Scientist: What stands out on this target is a phenylalanine near the end of a helix, greasy and exposed enough for a binder to cover. The target is the GTP-dependent dephospho-CoA kinase of Thermosphaera aggregans, an enzyme of coenzyme A synthesis, and the binder is a nanobody. These are the starting sequences, each numbered straight along its chain.
Target: MASAGRSIPCLKPPDHLRKALSLPQGKLYVSDKQAITGLSCDAAVGDVVSRNHYARIRVVDYKTKRNIPTGKGPAGSRVFRVVNPPGCVSLNSFTIGFLKGEHVVEVIGEEDLLVFPLALPSTGVSSIIYGQPNVGVVELDARGIRILKLLKTFKPVNGFI
Starting nanobody: QVQLQESGGGLVQPGGSLRLSCAASGRILGAIFMSWFRQAPGKEREFVAVAFMGTPETFYADSVQGRFTVSRDDAKNTVYLQMNSLKPEDTAVYYCAILDLDDDTEAYEYWGQGTQVTVSA

The two are predicted to dock like this:
Amino acid sequence: MASAGRSIPCLKPPDHLRKALSLPQGKLYVSDKQAITGLSCDAAVGDVVSRNHYARIRVVDYKTKRNIPTGKGPAGSRVFRVVNPPGCVSLNSFTIGFLKGEHVVEVIGEEDLLVFPLALPSTGVSSIIYGQPNVGVVELDARGIRILKLLKTFKPVNGFI
Amino acid sequence: QVQLQESGGGLVQPGGSLRLSCAASGRILGAIFMSWFRQAPGKEREFVAVAFMGTPETFYADSVQGRFTVSRDDAKNTVYLQMNSLKPEDTAVYYCAILDLDDDTEAYEYWGQGTQVTVSA
């Protein structure tokens, strides 16, 4: 533990990519409750969409375990924790796309950029949903992102929690 | 139990080259990535380079981009760091690290003991 704070290696997307992500990057479902009947996916990113939909991997950013489902799903859900500084994708967060079975990924920091680790082609994650604030739910086809080309534009930096 | 052994460090003059190796022994099920970090005296450990499994993409810290090349030999469970055009500020203990997702239920972070690289005139 350092007195000046803890630095965490991560990949920072360019500003124009972050701005593009403020717009829906896939099929948009309008829902004021961020709950779409019958919608399921391989991964869900965000507390509300994760509560309201089935996903094999649920990525959530809350501080206590009382806000995470503690029971196991039909195949047994596990809690996997990662630290992800704001504005970047920590190197260790790339593990989350390779988790098998049902997982709740508890993020210390910010979870919205973790769509990028989930979209790696070798993960087997093809559908990702996330909440679009004040609008609804976006369903993203991870195979259409061309994640490897996007990752070449990221800059390695030291992030801080 | 996985153990990592770095080698290839030493004393070199500015402008010189070194090749670091890191061999993993024990059971590695699926190293998601293999990486290099370094730590100079009195400084925090910093990222140097990373290679992902199953893709040619590699990433580098800005301070080493264009001078260092990371590569891996998956048949030997070994990661390499080719260090060219070395500068005194590259002086540090270099560590390899492997993130292995064992049996898809746990992630294990393994670190080597480090190898000293000293660049001085």

Colleague: That residue is target Phe98. Everything we say here, structures and outcomes alike, comes from computed predictions, and nothing has been measured at the bench. In the starting model, binder Ile32 and Leu101 cover target Phe98, while binder Phe52 sits on target Phe94 of the same helix. Binder Phe59 and Glu57 reach a second helix, around target Leu148, Leu151 and Lys152. The CDR3 loop runs along target Asn92, Lys100, Arg78 and Phe80.

Scientist: Take I32V + F59A + A107S, one swap each in CDR1, CDR2 and CDR3. Classify the effect on interface affinity: enhancing, neutral, or detrimental?

Colleague: Detrimental, by prediction, so the parent sequence stays. Before the swaps, binder Ile32 packs against target Phe98, Phe59 against target Leu11 and Leu151, and Ala107 against target Phe80. The mutant's pose is too uncertain to read new contacts. All three swaps trim or polarise a greasy contact, which probably hurts, but they can't be ranked.

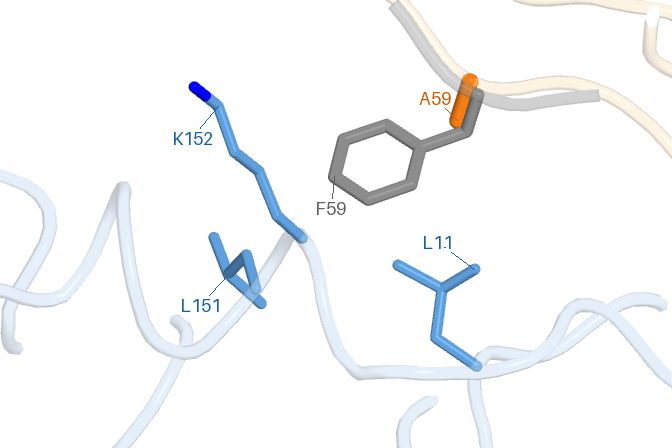
F59A in close-up, laid onto the earlier design's pose, with the old side chain gray, the new one orange and target Leu11, Leu151 and Lys152 blue. These views use one predicted model apiece and draw its polar contacts as dashes; the text follows the consensus of the predictions, so the two can differ.

Scientist: Now CDR3 alone: L99F + D104S + T105S. Will that let the binder engage the target more strongly?

Colleague: No, about as strongly, the model expects, and the parent sequence is kept. Binder Phe99 holds target Asn92 but loses Thr95. Asp104 rests on target Lys100, whereas Ser104 uses its own backbone to hydrogen-bond target Arg78. Residue 105 goes from packing on target Arg78 to only grazing its neighbours. Perhaps the small gains and losses cancel.

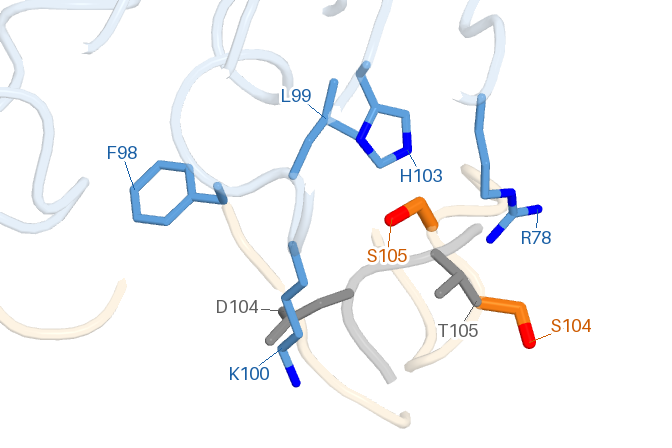
T105S and D104S in close-up, with target Arg78, Phe98, Leu99, Lys100 and His103.

Scientist: Next is M53A + T105N + E109N: a CDR2 methionine with no steady contact, then two CDR3 positions, one over target Arg78 and one hydrogen-bonded to target Asn92. Is it likely to be harmful to binding?

Colleague: No, likely beneficial, and by a large predicted margin, so this mutant becomes the parent sequence. Binder Asn105 now packs on target Leu99, Lys100 and His103, and its side chain hydrogen-bonds the backbone of target Lys100. Ala53 and Asn109 make only faint contacts. Binder Ile32 also gains target Phe94, and Phe47 and Phe52 gain target Leu11. An amide at 105 suits a polar backbone, which may contribute, though the three swaps arrive together.

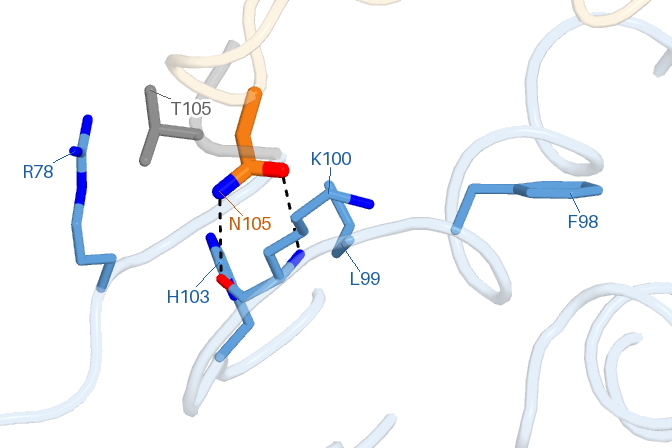
T105N in close-up, with target Arg78, Phe98, Leu99, Lys100 and His103.

Scientist: On that new parent sequence, I32T + F52Y + L101P + D104S changes three greasy residues facing the target's phenylalanine helix, plus an aspartate grazing target Arg78. Classify the effect: enhancing, neutral, or detrimental?

Colleague: Detrimental, and severely so in the predictions; the parent sequence stands. There, binder Ile32 covers target Phe94, Thr95 and Phe98, Phe52 covers target Leu11, Leu91 and Phe94, and Leu101 sits on target Phe98. No dependable pose emerges for the mutant. Adding polar groups at 32 and 52 likely suits this greasy surface poorly, but the proline could matter as much.

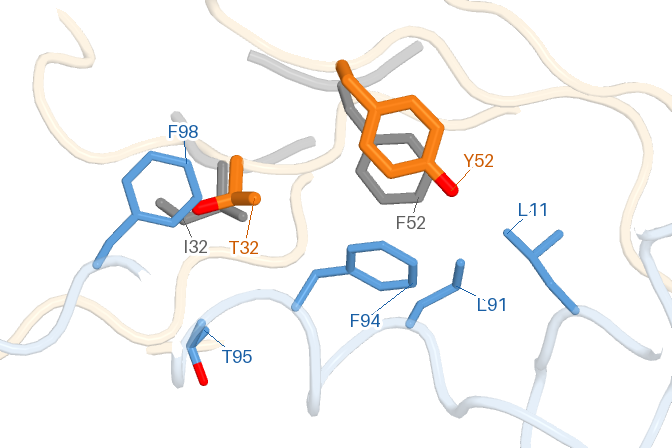
F52Y and I32T in close-up, laid onto the earlier design's pose, with target Leu11, Leu91, Phe94, Thr95 and Phe98.

Scientist: What about I32N + F52I + E57D? The first two face the same helix, and binder Glu57 lies against target Lys152. Will this mutant engage the target more strongly?

Colleague: No, far less strongly, as modelled, and the parent sequence is unchanged. Again the new contacts can't be read with confidence. Asparagine is polar where isoleucine was greasy, Ile52 lacks the aromatic ring of Phe52, and Asp57 is shorter than glutamate. My guess is that the polar swap at 32 costs something, but nothing here isolates it.

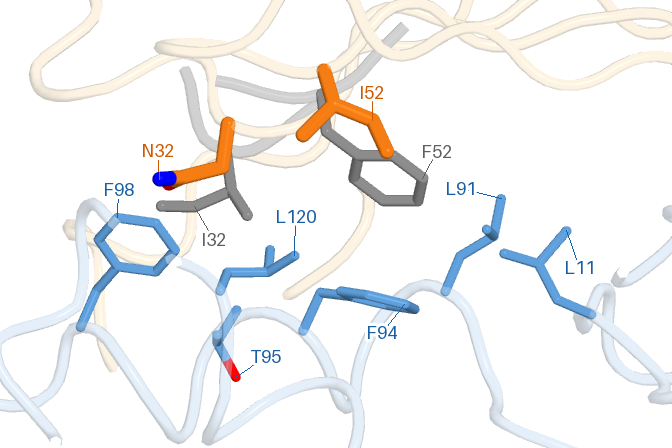
F52I and I32N in close-up, laid onto the earlier design's pose, with target Leu11, Leu91, Phe94, Thr95, Phe98 and Leu120.

Scientist: Then E57P + N105H + N109S, which touches the Lys152 contact, the residue bonded to the backbone of target Lys100, and the one grazing target Asn92. Is it likely to be harmful?

Colleague: Yes, likely harmful, and strongly; the parent sequence is retained. The mutant has no trustworthy pose, so what histidine, proline and serine do instead is unknown. What is at stake is clearer: Asn105 packs on target Leu99, Lys100 and His103 as well as making its hydrogen bond. Losing that amide may be part of the cost.

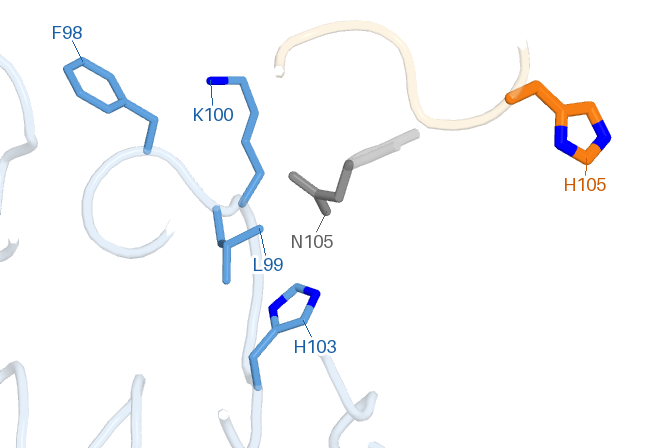
N105H in close-up, laid onto the earlier design's pose, with target Phe98, Leu99, Lys100 and His103.

Scientist: L29F + G30R + T55V next, two in CDR1 and one in CDR2, none with a steady target contact in the parent sequence. How would you classify it?

Colleague: Enhancing, according to the predictions, so this mutant is the new parent sequence. Binder Arg30 now lies on target Phe98, and Val55 packs on target Leu120 and Leu148. Phe29 still makes no steady contact. Nearby, binder Pro56 gains target Leu148 and Leu101 gains target Thr95, while Phe47 gives up target Pro9 and Leu11 and Phe59 gives up target Lys152. Valine is greasier than threonine, which plausibly suits two leucines.

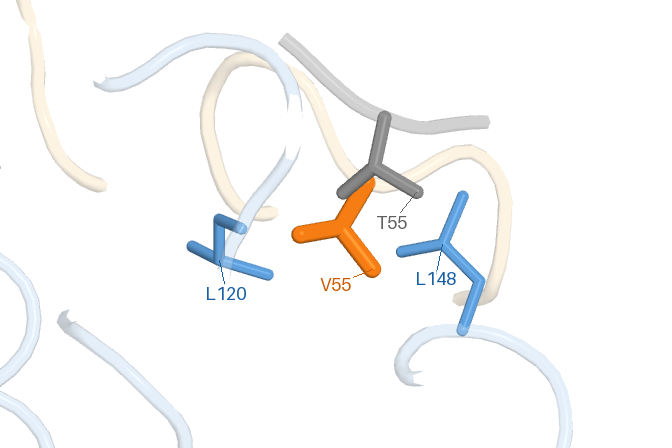
T55V in close-up, with target Leu120 and Leu148.

Scientist: From there, I32V + F33L + G54L: two trimmed CDR1 side chains and a bulkier one at a CDR2 glycine. Does the binder engage more strongly?

Colleague: No, less strongly, the model suggests, and the parent sequence holds. Yet Val32 keeps target Phe94, Thr95 and Phe98, Leu33 keeps target Leu91, and Leu54 gains target Phe98. Elsewhere, binder Phe52 loses target Leu91, Leu101 loses target Thr95, and Asp103 loses its salt bridge to target Lys100. Binder Arg30 also ends up near that lysine, and two positive charges repel, which may be one reason.

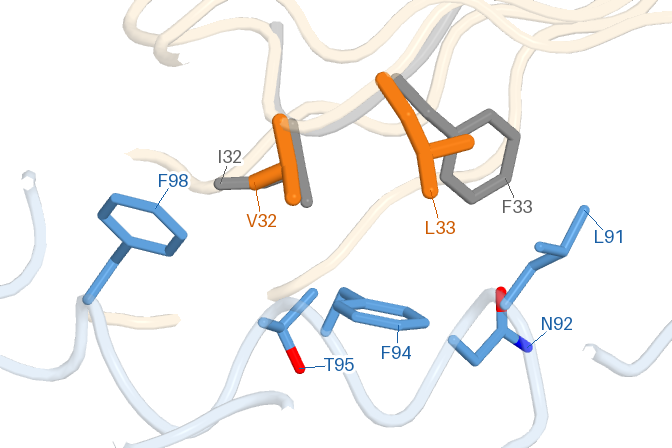
I32V and F33L in close-up, with target Leu91, Asn92, Phe94, Thr95 and Phe98.

Scientist: And V55T + F59V + L101I, which reshapes two CDR2 contacts and one in CDR3? Is it likely to be harmful?

Colleague: Yes, likely harmful, with a large predicted drop, so the parent sequence remains. Val59 keeps target Leu11 but swaps Leu151 for target Pro156. Ile101 holds only target Phe98, where Leu101 also reached target Thr95 and Leu99. Thr55 keeps target Leu148 and trades Leu120 for target Pro121. Valine is smaller than phenylalanine, so lost coverage at 59 may contribute.

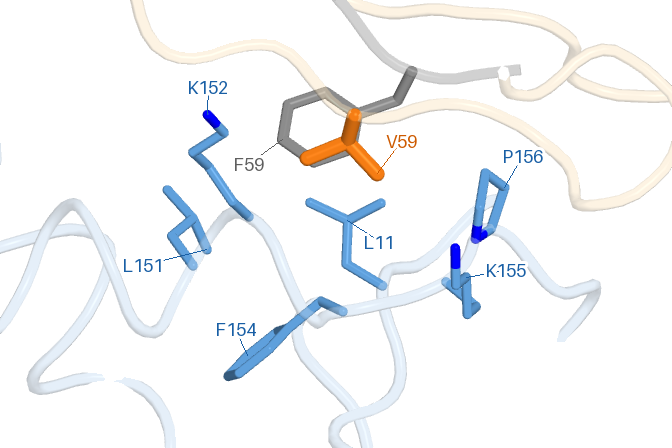
F59V in close-up, with target Leu11, Leu151, Lys152, Phe154, Lys155 and Pro156.

Scientist: Try G54L + E57N + L99F, two in CDR2 and one at the CDR3 leucine over target Asn92. Enhancing, neutral, or detrimental?

Colleague: Detrimental, heavily so by prediction; no change to the parent sequence. The direct contacts look respectable: Leu54 reaches target Phe98, Asn57 packs on target Leu151 and hydrogen-bonds the backbone of target Leu148, and Phe99 adds target Thr95. But binder Arg30 leaves target Phe98 and sits near target Lys100, Ile32 loses target Phe94, and Val55 loses target Leu120. The like charges may hurt, though the contacts hardly account for so large a drop.

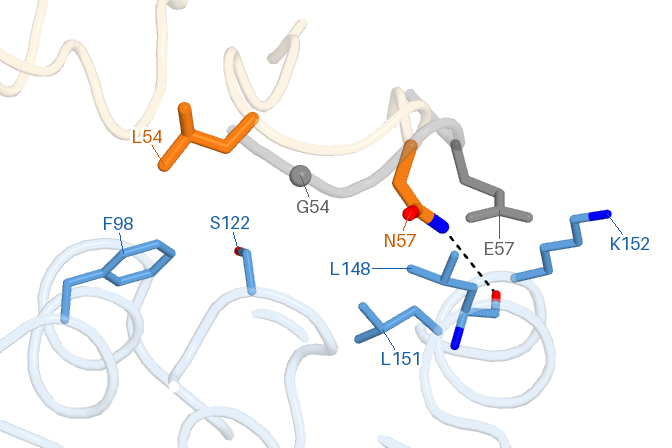
E57N and G54L in close-up, with target Phe98, Ser122, Leu148, Leu151 and Lys152.

Scientist: Consider F33L + F52Y + L101V + N105D, spread over all three loops. Will it bind more strongly?

Colleague: No, far less strongly, as computed, and the parent sequence carries on. The pose is unreliable, so only the old contacts can be described: Phe33 on target Leu91, Phe52 on target Leu11, Leu91 and Phe94, Leu101 on target Thr95, Phe98 and Leu99, and Asn105 at target Lys100. Asp105 replaces a neutral amide with a negative charge, but its share of the loss can't be separated out.

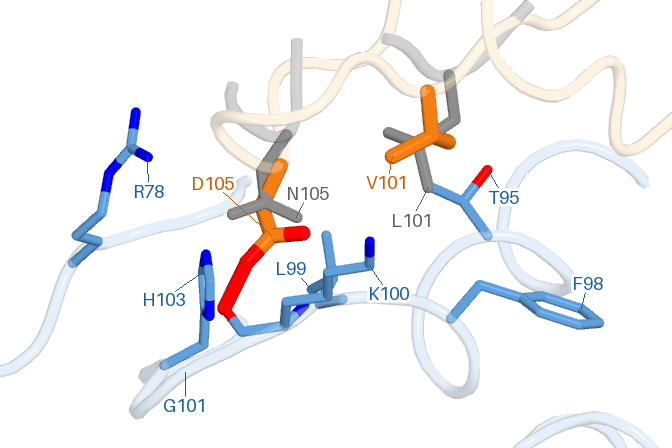
N105D and L101V in close-up, with target Arg78, Thr95, Phe98, Leu99, Lys100, Gly101 and His103.

Scientist: F52Y + A53T + L99E puts polar groups at two neighbouring CDR2 positions and a charge at CDR3 residue 99. Is that likely to be harmful?

Colleague: Yes, likely harmful, and markedly; the parent sequence survives. Again no pose is firm enough to interpret. Binder Ala53 only brushes target Phe98 and Ser122, while Leu99 packs on target Asn92. All three swaps add polarity where the parent sequence is greasy, a likely but unproven cause.

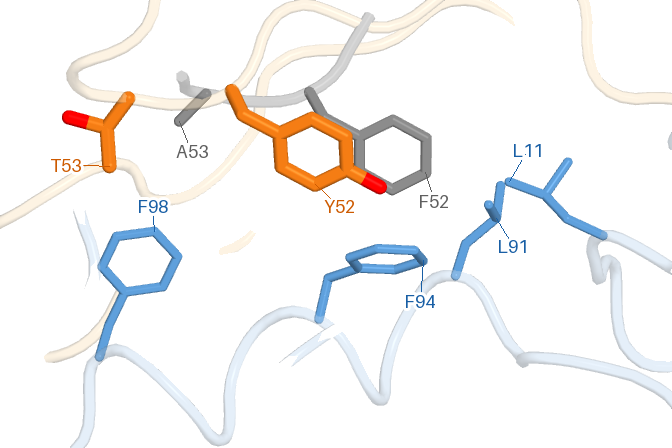
F52Y and A53T in close-up, with target Leu11, Leu91, Phe94 and Phe98.

Scientist: F33G + E57L + D100Q + D103P removes an aromatic from target Leu91, a carboxylate from target Lys152, and the aspartate paired with target Lys100. Binder Asp100 has no steady contact. Classify it.

Colleague: Enhancing, the predictions say, and this mutant becomes the parent sequence. Leu57 now packs on target Leu148 and Leu151. Gly33, Gln100 and Pro103 make no steady contact, so the Phe33 contact and the salt bridge are both gone. Binder Phe59 gains target Phe154 and Leu99 gains target Thr95, while Phe52 keeps target Phe94 only. A greasy side chain facing two leucines is a plausible benefit, though four swaps share the result.

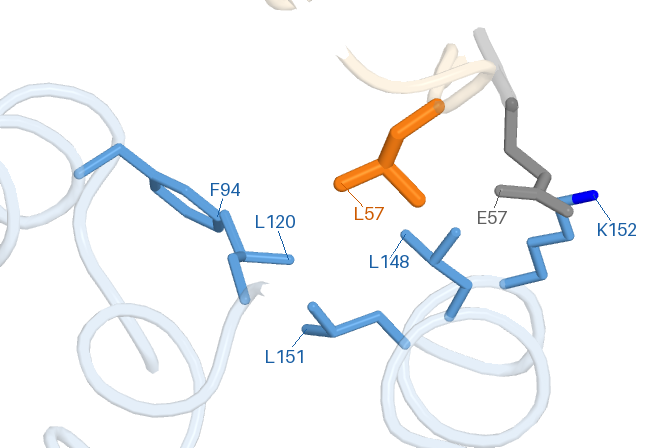
E57L in close-up, with target Phe94, Leu120, Leu148, Leu151 and Lys152.

Scientist: Against that parent sequence, I32N + G54E + L101I returns to the two residues over target Phe98 and adds a charge in CDR2. Will it engage more strongly?

Colleague: No, much less strongly, by prediction, and the parent sequence stays. Asn32 leaves target Phe94 and Phe98 for target Thr95. Ile101 keeps target Phe80 and gains Thr95, but loses target Phe98 and Leu99. Glu54 packs on target Phe98 instead. Exchanging greasy cover of that phenylalanine for a charged side chain is probably a poor trade.

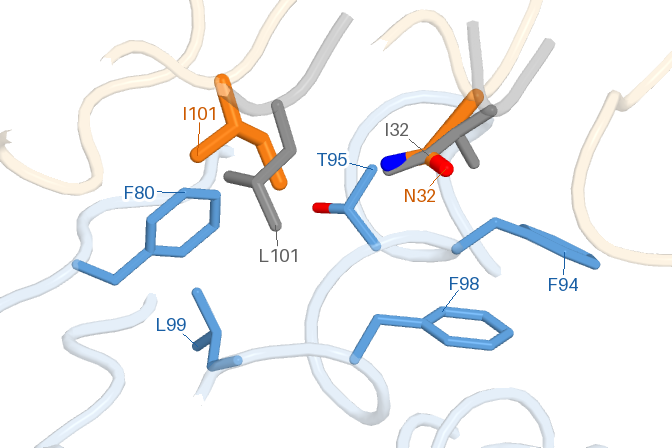
L101I and I32N in close-up, with target Phe80, Phe94, Thr95, Phe98 and Leu99.

Scientist: F52W + G54R + V55I enlarges three CDR2 side chains. Is it likely to be harmful?

Colleague: Yes, likely harmful in the model, and the parent sequence is kept. Trp52 holds target Phe94 and adds target Leu91, but Ile55 trades target Pro121 and Leu148 for target Leu120, and Arg54 finds no steady partner. Binder Arg30 loses target Phe98, Ile32 loses target Phe94, and Asn105 stops packing on target Lys100. The extra bulk may disturb its surroundings.

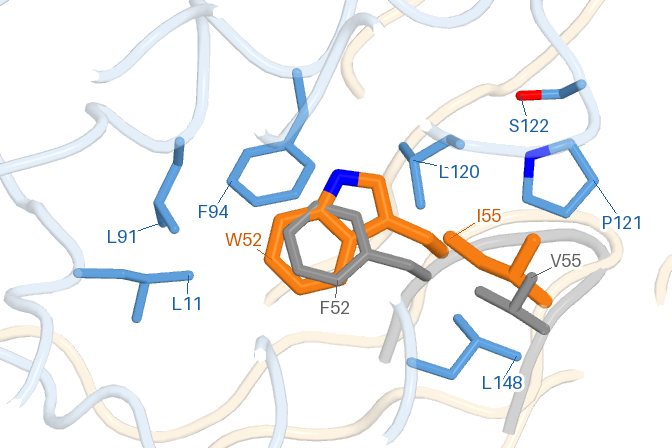
V55I and F52W in close-up, with target Leu11, Leu91, Phe94, Leu120, Pro121, Ser122 and Leu148.

Scientist: Now the opposite direction, I32A + F52L + N109S, with smaller side chains at all three. Enhancing, neutral, or detrimental?

Colleague: Detrimental, as predicted, leaving the parent sequence in place. Ala32 still touches target Phe94 and Phe98 and adds Thr95, and Leu52 still sits on target Phe94. Ser109, however, loses the hydrogen bond to target Asn92, and binder Asn105 loses its bond to the backbone of target Lys100. Smaller side chains probably cover less surface even where they touch the same residues.

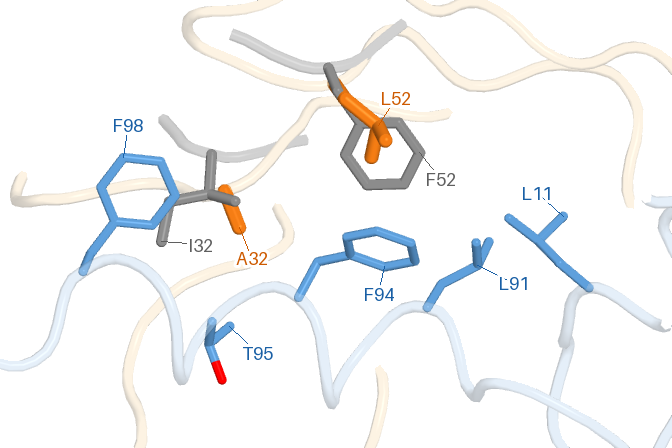
I32A and F52L in close-up, with target Leu11, Leu91, Phe94, Thr95 and Phe98.

Scientist: A31I + E106R + N109D alters a CDR1 residue without a steady contact, a CDR3 glutamate grazing target Arg78, and the partner of target Asn92. Stronger engagement?

Colleague: No, about as strong, on the predictions, so the parent sequence is not replaced. Asp109 keeps its hydrogen bond to target Asn92 and adds one to the backbone of target Met1. Ile31 and Arg106 have no steady contact, and binder Leu101 loses target Phe80. Aspartate can still hydrogen-bond, which may be why 109 accepts it.

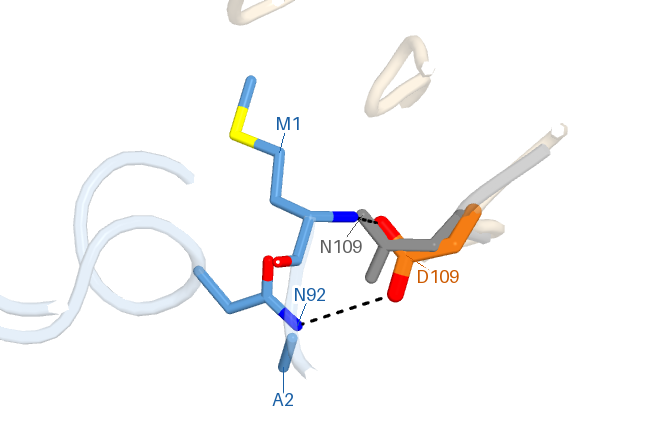
N109D in close-up, with target Met1, Ala2 and Asn92.

Scientist: And F52N + A53S + E106D + N109G, with two polar swaps in CDR2 and two shortened side chains in CDR3? Is it likely to be harmful?

Colleague: Yes, likely harmful, by a wide predicted margin, and the parent sequence stands. The mutant's pose can't be trusted. Binder Phe52 had packed on target Phe94 and Asn109 had bonded target Asn92. A polar amide is a poor match for a phenylalanine, and glycine has no side chain to bond with, so either may contribute.

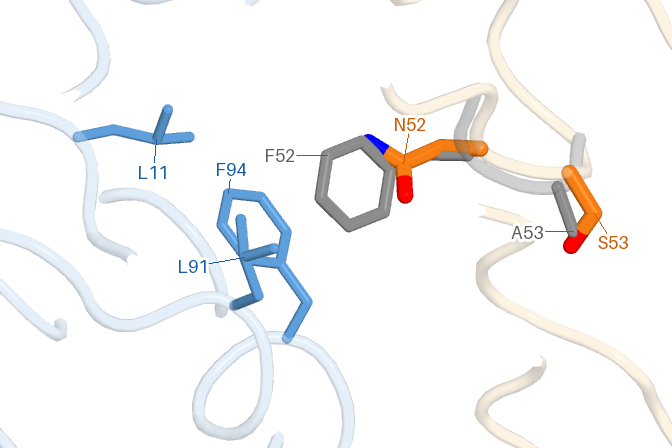
F52N and A53S in close-up, laid onto the earlier design's pose, with target Leu11, Leu91 and Phe94.

Scientist: So which sequence comes out on top?

Colleague: The one carrying F33G + E57L + D100Q + D103P on top of the two earlier improvements. It is predicted to be far better than the start, with a confidently modelled interface.
Best design: QVQLQESGGGLVQPGGSLRLSCAASGRIFRAIGMSWFRQAPGKEREFVAVAFAGVPLTFYADSVQGRFTVSRDDAKNTVYLQMNSLKPEDTAVYYCAILQLDPDNEAYNYWGQGTQVTVSA

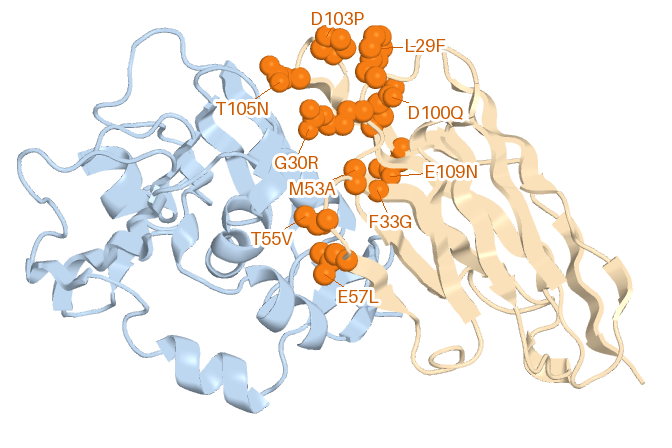
The whole final complex, target pale blue and binder pale orange, with side chains that differ from the start as orange spheres.

Scientist: What does this target want from a binder, then?

Colleague: The predictions favor greasy side chains over its two helices. Over target Phe94 and Phe98, they favor isoleucine at binder 32, phenylalanine at 52 and leucine at 101. Every replacement tried there sits in a weaker mutant, even some that keep much of the contact. Toward target Leu148 and Leu151, they favor leucine at 57, valine at 55 and phenylalanine at 59.

Scientist: And the polar edge?

Colleague: Asparagine at 105, for the backbone of target Lys100; histidine and aspartate there both appear in much weaker mutants. At 109, a side chain that can bond target Asn92: asparagine works and aspartate seems tolerated, while serine and glycine appear only in weaker mutants.

Scientist: What should a designer avoid?

Colleague: Polar swaps at 32 and 52, a charge at 99, and any side chain at Gly54, since leucine, glutamate and arginine there all come with losses. Contacts alone are not a safe guide either: the Phe33 contact and the Asp103 salt bridge both vanish in the best design. Most swaps were tried in company, so these are leanings to test one at a time, not rules.